This notebook follows a nanobody against the DNA-entry nuclease of Heyndrickxia oleronia; the stretch of target used here may be a single domain. Every structure and every outcome below is a model's prediction, so real binding at the bench could turn out differently.

Target: MEEQVVYDKLGRMKYNPEFHENHNKPYTTKEIAYICKNFKVMPIKTLALSVGRTENAVRYLVDRLKRDDLFDFYLKHEL

Starting nanobody: QVQLQESGGGLVQPGGSLRLSCAASGTIDDDDVLGWYRQAPGKERELVASIYSETRTYYAESVEGRFTISRDNVKNTLYLQMNSLKPEDTAMYYCRDLTNFSWGQGTQVTVSS

Folding the sequences together gives this model.
């Protein structure tokens, strides 16, 4: 199983359908809020696994939300 | 490494409840991400719920409000309480330790009248 896991140069797991079942699926509001609430308190690898997405996808989402001034909105969103 | 064994599946009527258990053969690291997945015939595998520590839980939209994931670190056991079951919940259910790359063989849940 683990022999099929591939990592990029930064040690981030590349897309693998066994771990990233939500890859390229739209985010829900509750999922975005979960990600934002846990971004600073969970290791990023752990958070990505928890939502079935690649680490790179989670980083991209958070970067986009911060650029658009939406991160704090979702951080405070009631789950 | 650690072996995982699911139990608690079965046949249940719509609206019923089941509690799935996933017993580990050894100690599960408190920092591991644990999860329940399901796959129905002809469909893609779906992440149903995940848990980090005892308090950080994530649920698929399709089960939110009906299913509850929990873990008992003393017993090294992961649970999935499934309430208000629907025929659409029919699937093979798998537990996984995502951090340690361990997963079980699955337990069948069938919801039918």
């Amino acid at each position: 199983m683990e022999e099929q896991v591939v990592y990029d140069k930064l040690g981030r797991m590349k897309y693998n359908p066994e771990f990233h079942e939500n890859h390229n699926k739209p985010y829900t509001t509750k999922e975005i809020a979960y990600i934002c609430k846990n971004f600073k308190v969970m290791p990023i690898k752990t958070l990505a696994l928890s939502v079935g997405r690649t680490e790179n996808a989670v980083r991209y989402l958070v970067d986009r939300l911060k650029r658009d001034d939406l991160f704090d909105f979702y951080l405070k969103h009631e789950l | 490494q650690v072996q995982l064994q699911e139990s608690g599946g079965g046949l249940v009527q719509p609206g019923g409840s089941l509690r799935l258990s996933c017993a580990a053969s050894g100690t599960i690291d408190d920092d591991d991400v644990l999860g329940w997945y399901r796959q129905a015939p002809g469909k893609e595998r779906e992440l149903v719920a995940s848990i980090y520590s005892e308090t950080r839980t994530y649920y698929a939209e399709s089960v939110e409000g009906r299913f509850t994931i929990s873990r008992d670190n003393v017993k090294n056991t992961l649970y999935l309480q499934m309430n208000s079951l629907k025929p659409e919940d029919t699937a093979m259910y798998y537990c996984r330790d995502l951090t340690n790359f361990s997963w079980g063989q699955g337990t069948q849940v069938t919801v039918s009248s």

Residues are numbered straight along each chain. In its modelled pose, the starting binder lays all three CDR loops and part of its framework on the target. In CDR1, V33 touches the target's T46 and S50. In CDR2, S50 and Y52 reach the same area, R56 hydrogen-bonds to N38, and Y58 lies against E31, Y34 and V51. In CDR3, L98 meets F19 and L49, F101 sits among V5, M13 and F19, and R96 bonds to the backbone of E18. Framework R45 pairs its positive charge with E18 and E21. This is the first running best.

## Round 1: R56Y

As a result of R56Y, predicted affinity falls sharply. The running best stays as it is. R56, in CDR2, hydrogen-bonds to the target's N38 and rests on V41 and M42. With tyrosine there, the model finds no pose it trusts. Probably the shorter, uncharged side chain cannot replace arginine's contacts in this pose.

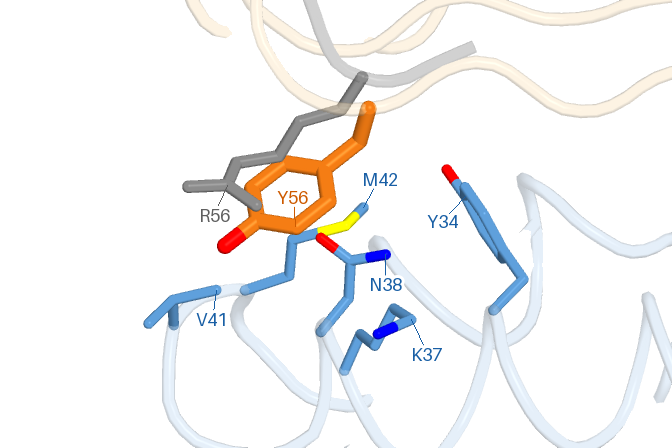
R56Y, old side chain in gray and new one in orange, over the target's Y34, K37, N38, V41 and M42 in blue. Each close-up shows one of several predicted models, with close polar atoms joined by dashes; only those that persist from model to model count as bonds in the text.

## Round 2: S50N/R96H/L98F

What S50N/R96H/L98F produces, where the target is concerned, is much weaker predicted binding. The running best is kept. Binder S50 bonds to the backbone of the target's S50, R96 to the backbone of E18, and L98 covers F19 and L49. None of the replacements has a reliable modelled position. Histidine carries less positive charge than arginine beside acidic E18, which may contribute, but three changes arrive together and none can be singled out.

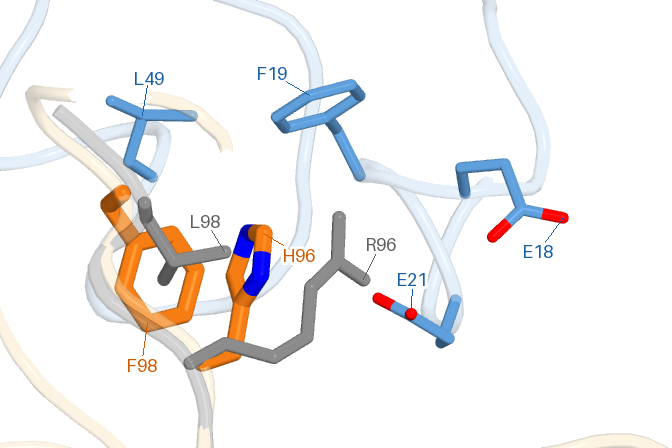
L98F and R96H, shown with the target's E18, F19, E21 and L49.

## Round 3: Y52D/R56I/F101L

The Y52D/R56I/F101L variant's predicted affinity for the target drops steeply, and the running best carries on unchanged. Y52 lies on M42 and T46, R56 holds N38, and F101 fills the space among V5, M13 and F19. The new side chains have no dependable placement. Aspartate is a poor match for greasy M42, a plausible part of the loss, though the round cannot separate the three changes.

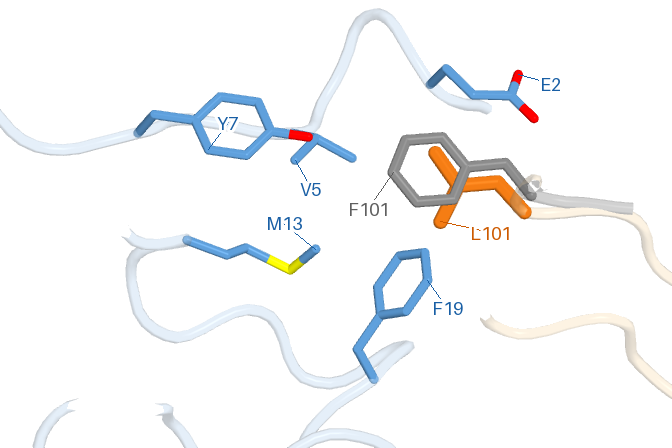
F101L, shown with the target's E2, V5, Y7, M13 and F19.

## Round 4: Y52N/R56Y/L98K

As a result of Y52N/R56Y/L98K, predicted affinity increases, and this variant becomes the running best. The binder also shifts on the target. N52 now hydrogen-bonds to Y34 and S50, where Y52 had touched M42 and T46. Y56 gives up arginine's contacts with N38, V41 and M42 and settles on Y34, S50 and V51. K98 still touches F19, bonds to the backbones of F19 and L49, and forms a salt bridge with E21 that leucine could not. That charge pairing likely helps, but the round does not isolate it. R56Y, so costly in round 1, is tolerated in this company and this pose.

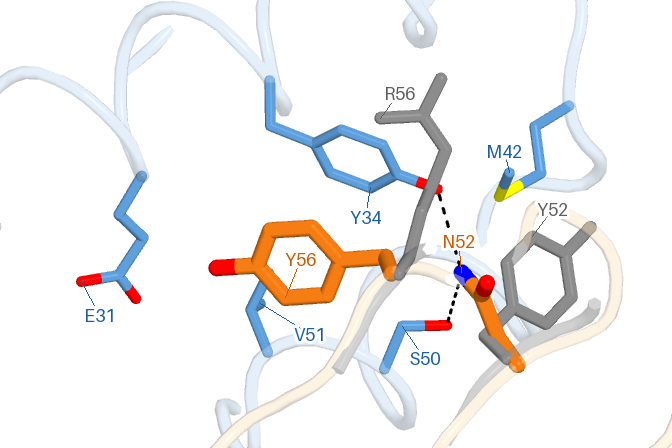
R56Y and Y52N, shown with the target's E31, Y34, M42, S50 and V51.

## Round 5: V33I/N52Y/K98L

What V33I/N52Y/K98L produces, where the target is concerned, is far weaker predicted binding; the running best is untouched. Two of the changes restore starting residues, tyrosine at 52 and leucine at 98. V33 had been resting on L49 and S50, N52 bonding to Y34 and S50, and K98 pairing with E21. The model cannot seat the variant with confidence. Losing the lysine's charge opposite E21 is one likely cost, with the shares of the three changes unknown.

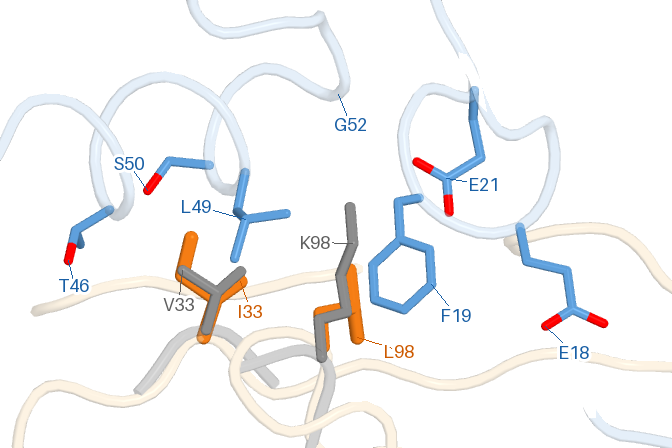
K98L and V33I, shown with the target's E18, F19, E21, T46, L49, S50 and G52.

## Round 6: Y56K

The Y56K variant's predicted affinity for the target falls a long way. The running best remains. Y56, in CDR2, lies against Y34, S50 and V51. Lysine has no trusted position there. It offers a flexible charged chain in place of an aromatic ring, which probably suits Y34 and V51 poorly.

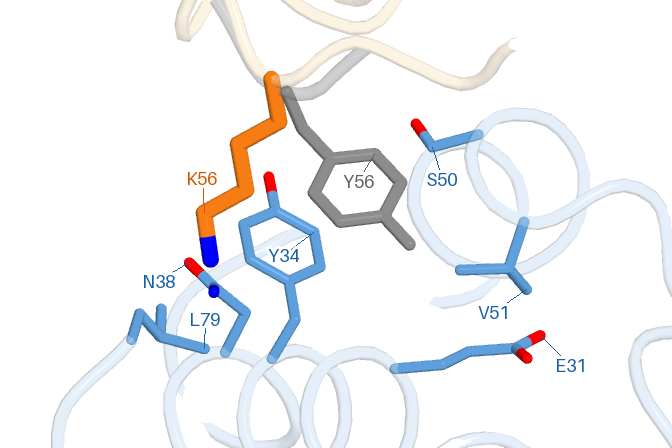
Y56K, shown with the target's E31, Y34, N38, S50, V51 and L79.

## Round 7: Y58N

As a result of Y58N, predicted affinity increases, and the variant is the new running best. Since the pose shift, Y58, at the end of CDR2, has been touching N22 and hydrogen-bonding to it. The smaller N58 keeps the bond and drops the broader contact. Elsewhere, framework R45 picks up M1. Perhaps a small polar side chain simply fits better beside polar N22; the contacts alone do not account for the gain.

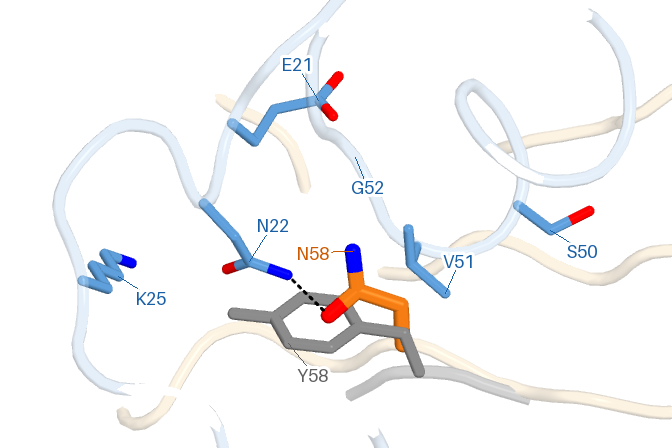
Y58N, shown with the target's E21, N22, K25, S50, V51 and G52.

## Round 8: D30S

What D30S produces, where the target is concerned, is essentially unaltered predicted binding. The running best does not change. D30 is in CDR1 and has no steady contact with the target, and neither does S30. Removing a negative charge here seems to matter little, as expected for a residue away from the interface.

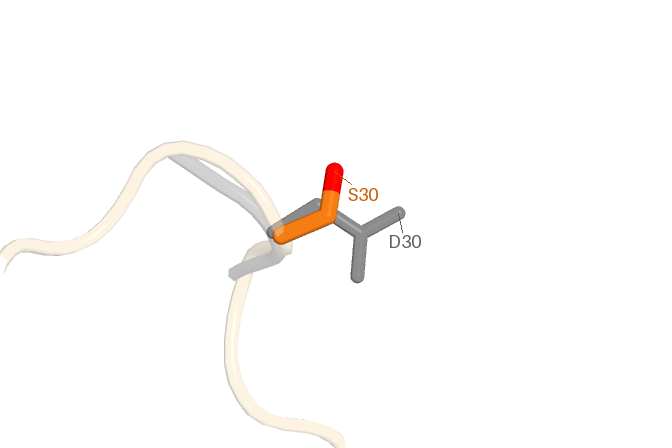
D30S, with no target residue close enough to be drawn.

## Round 9: F101V

The F101V variant's predicted affinity for the target decreases, so the running best stands. F101, in CDR3, touches V5, M13 and F19; V101 keeps only F19. Valine is greasy too, but likely too small to cover the same surface. Around it, R96 loses its bond to the backbone of E18, while the binder's N58 gains one to E21.

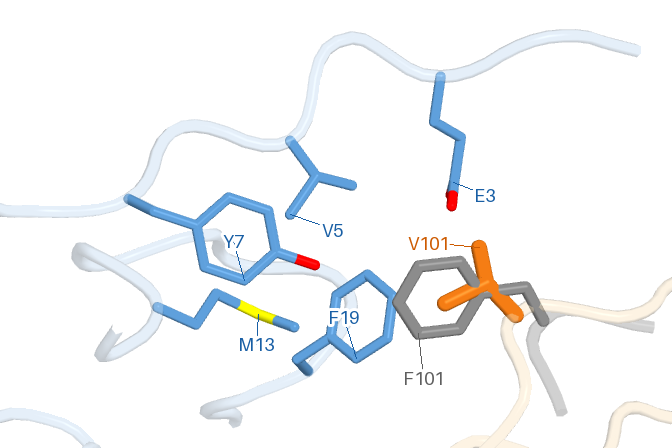
F101V, shown with the target's E3, V5, Y7, M13 and F19.

## Round 10: D29P/T55F/N100T

As a result of D29P/T55F/N100T, predicted affinity increases, and this becomes the running best. The three changes fall in CDR1, CDR2 and CDR3, and none of the residues, old or new, steadily touches the target. Nearby, the backbone of D31 now hydrogen-bonds to T46 and N58 bonds to E21, while R96 lets go of the backbone of E18. Gains and losses are mixed, so the contacts do not explain the improvement, nor say which change matters.

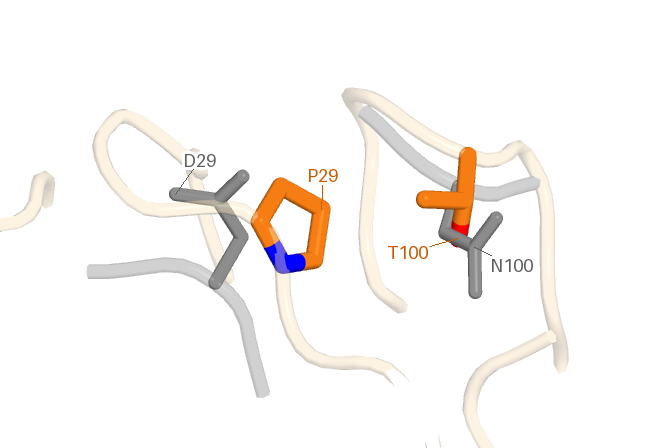
D29P and N100T, with no target residue close enough to be drawn.

## Round 11: D31F/Y56F/F101L

What D31F/Y56F/F101L produces, where the target is concerned, is weaker predicted binding, and the running best is retained. F31 swaps a backbone bond to T46 for contact with M42, P43 and T46. F56 keeps tyrosine's neighbors, Y34, S50 and V51. L101 holds F19 but loses V5 and M13, and N58 loses its bond to N22. The smaller side chain at 101 is a reasonable suspect, given round 9, but not a proven one.

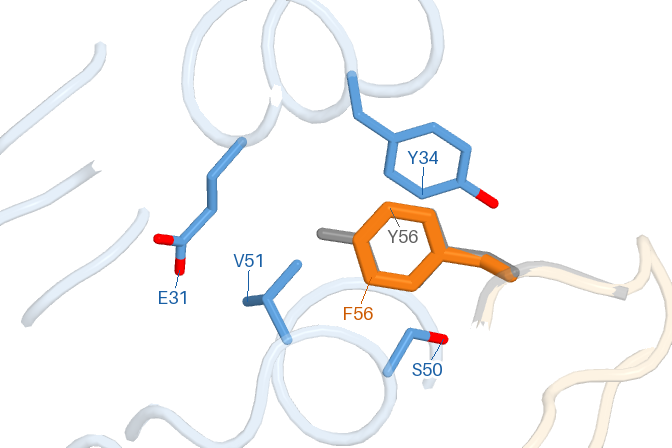
Y56F, shown with the target's E31, Y34, S50 and V51.

## Round 12: D31N/Y56W/N58T

The D31N/Y56W/N58T variant's predicted affinity for the target increases, and it takes over as the running best. W56 spreads across K30, E31, Y34 and V51, giving up tyrosine's contact with S50. T58 keeps the bond to E21, loses the one to N22 and adds contact with V51. N31 only grazes P43 and T46, without D31's backbone bond. Binder S50 now bonds to E21 as well. Tryptophan's larger aromatic surface probably helps, though the three changes are not separated.

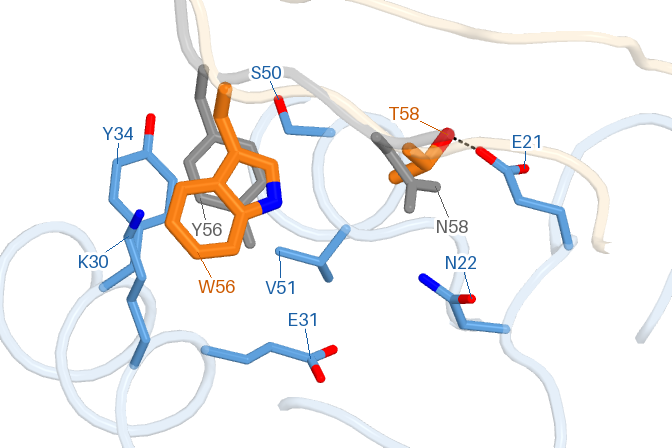
Y56W and N58T, shown with the target's E21, N22, K30, E31, Y34, S50 and V51.

## Round 13: V33Q/N52D/K98H

As a result of V33Q/N52D/K98H, predicted affinity drops heavily. The running best holds its place. V33 rests on L49 and S50, N52 bonds to Y34 and S50, and K98 combines a salt bridge to E21 with contacts at F19 and L49. No replacement is placed with any certainty. Histidine is a weaker positive partner for E21 than lysine, a likely factor among three that cannot be untangled.

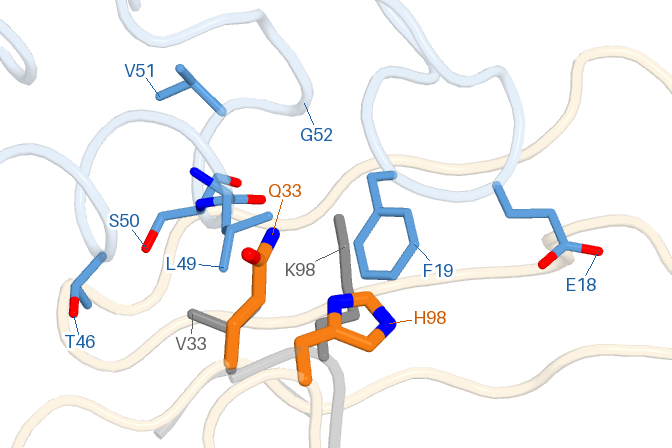
K98H and V33Q, shown with the target's E18, F19, T46, L49, S50, V51 and G52.

## Round 14: F101N

What F101N produces, where the target is concerned, is much weaker predicted binding, so the running best continues. F101 currently touches M13 and F19; N101 keeps only F19. A polar side chain likely suits this greasy spot badly. Losses spread further: both S50 and T58 of the binder give up their bonds to E21, although N31 regains a backbone bond to T46.

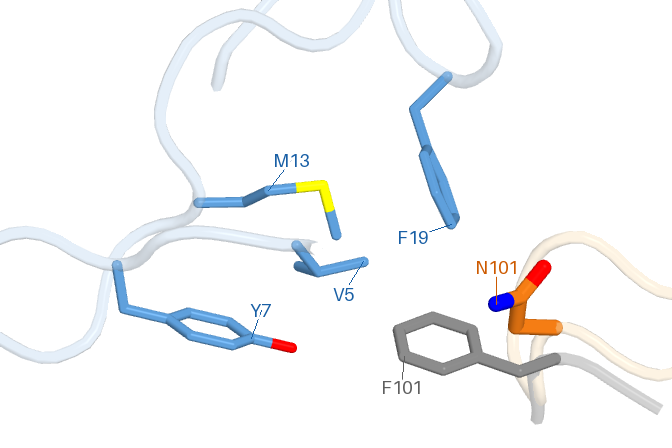
F101N, shown with the target's V5, Y7, M13 and F19.

## Round 15: R96E

The R96E variant's predicted affinity for the target collapses, leaving the running best in place. R96, in CDR3, forms salt bridges with E3 and E18 and also touches F19. Glutamate reverses the charge, and the model finds no convincing pose. Most likely, a negative side chain is repelled where two target glutamates wait for a positive one.

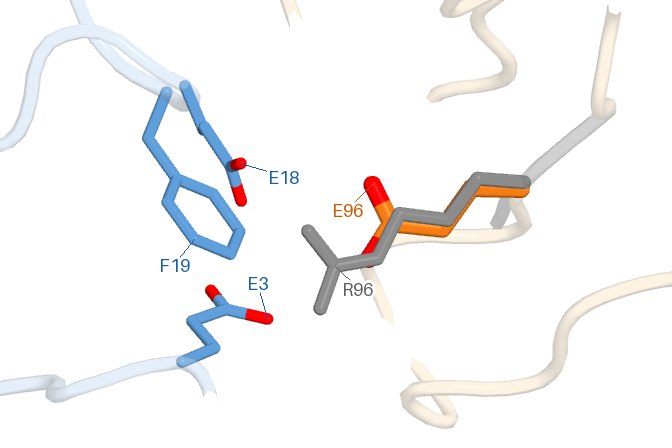
R96E, shown with the target's E3, E18 and F19.

## Round 16: N52L

As a result of N52L, predicted affinity decreases, and the running best is not replaced. N52 hydrogen-bonds to Y34 and S50. L52 touches M42, T46 and S50 instead, gaining greasy contact but losing both bonds, which its side chain cannot make. That trade probably costs more than it brings. The binder's S50 also loses its bond to E21, and K98 its bond to the backbone of F19.

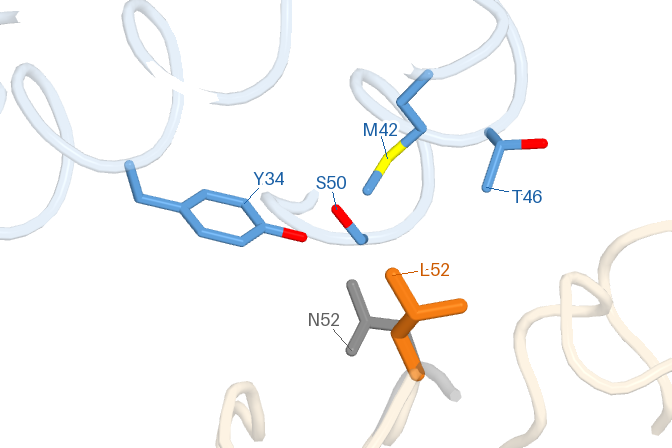
N52L, shown with the target's Y34, M42, T46 and S50.

## Round 17: E54L/T58Y/Y59S

What E54L/T58Y/Y59S produces, where the target is concerned, is weaker predicted binding; the running best is unchanged. L54, like E54, makes only glancing contact, near Y34 and M42. Y58 keeps touching E21 but loses threonine's hydrogen bond to it and the contact with V51. Position 59 has no steady contact either way. The lost bond at 58 may matter, but the changes came together.

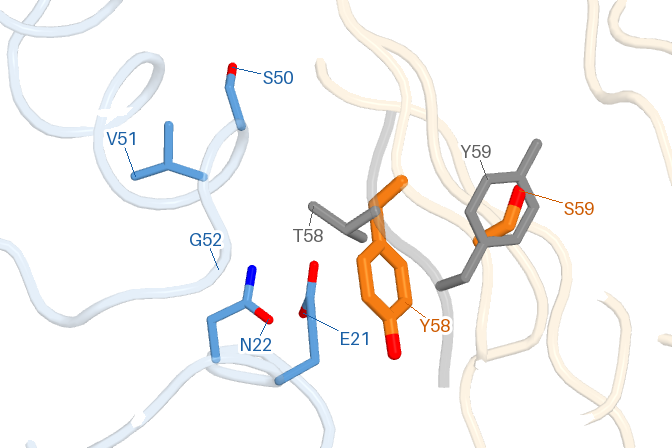
T58Y and Y59S, shown with the target's E21, N22, S50, V51 and G52.

## Where the design stands

The overall best is the variant from round 12, predicted to bind far better than the starting design.

Final nanobody: QVQLQESGGGLVQPGGSLRLSCAASGTIPDNDVLGWYRQAPGKERELVASINSEFWTTYAESVEGRFTISRDNVKNTLYLQMNSLKPEDTAMYYCRDKTTFSWGQGTQVTVSS

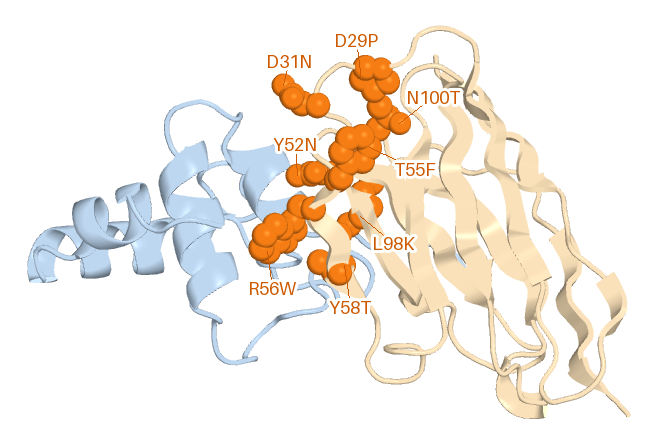
The whole final complex, target in pale blue and binder in pale orange, with side chains that differ from the start as orange spheres.

## What this target wants from a binder

The predictions favor positive charge facing the target's glutamates. R96 meets E3 and E18, and reversing its charge is severely penalized. K98 meets E21, and every variant that removes it fares far worse, though always alongside other changes. Framework R45 also pairs with E3 and E18, but is never varied.

Position 101 wants a large aromatic side chain against M13 and F19. Valine alone is worse, asparagine alone far worse, and leucine appears only in losing combinations.

Position 56 favors an aromatic residue over Y34 and V51 once the binder has shifted; lysine there is heavily penalized. Tryptophan is in the best design, but its own share is unproven.

Position 52 wants asparagine, bonding to Y34 and S50. Leucine alone is worse, and aspartate and a return to tyrosine both fail in company. Position 58 favors a small polar residue near E21: asparagine improves on tyrosine by itself, while threonine's benefit is not isolated. V33 and S50 are best left alone, on the thinner evidence of combined changes.

The things to avoid are negative charge near E3 and E18, small or polar side chains at 101, and greasy ones at 52. Residues away from the interface can still matter, as round 10 suggests, for reasons the contacts do not reveal.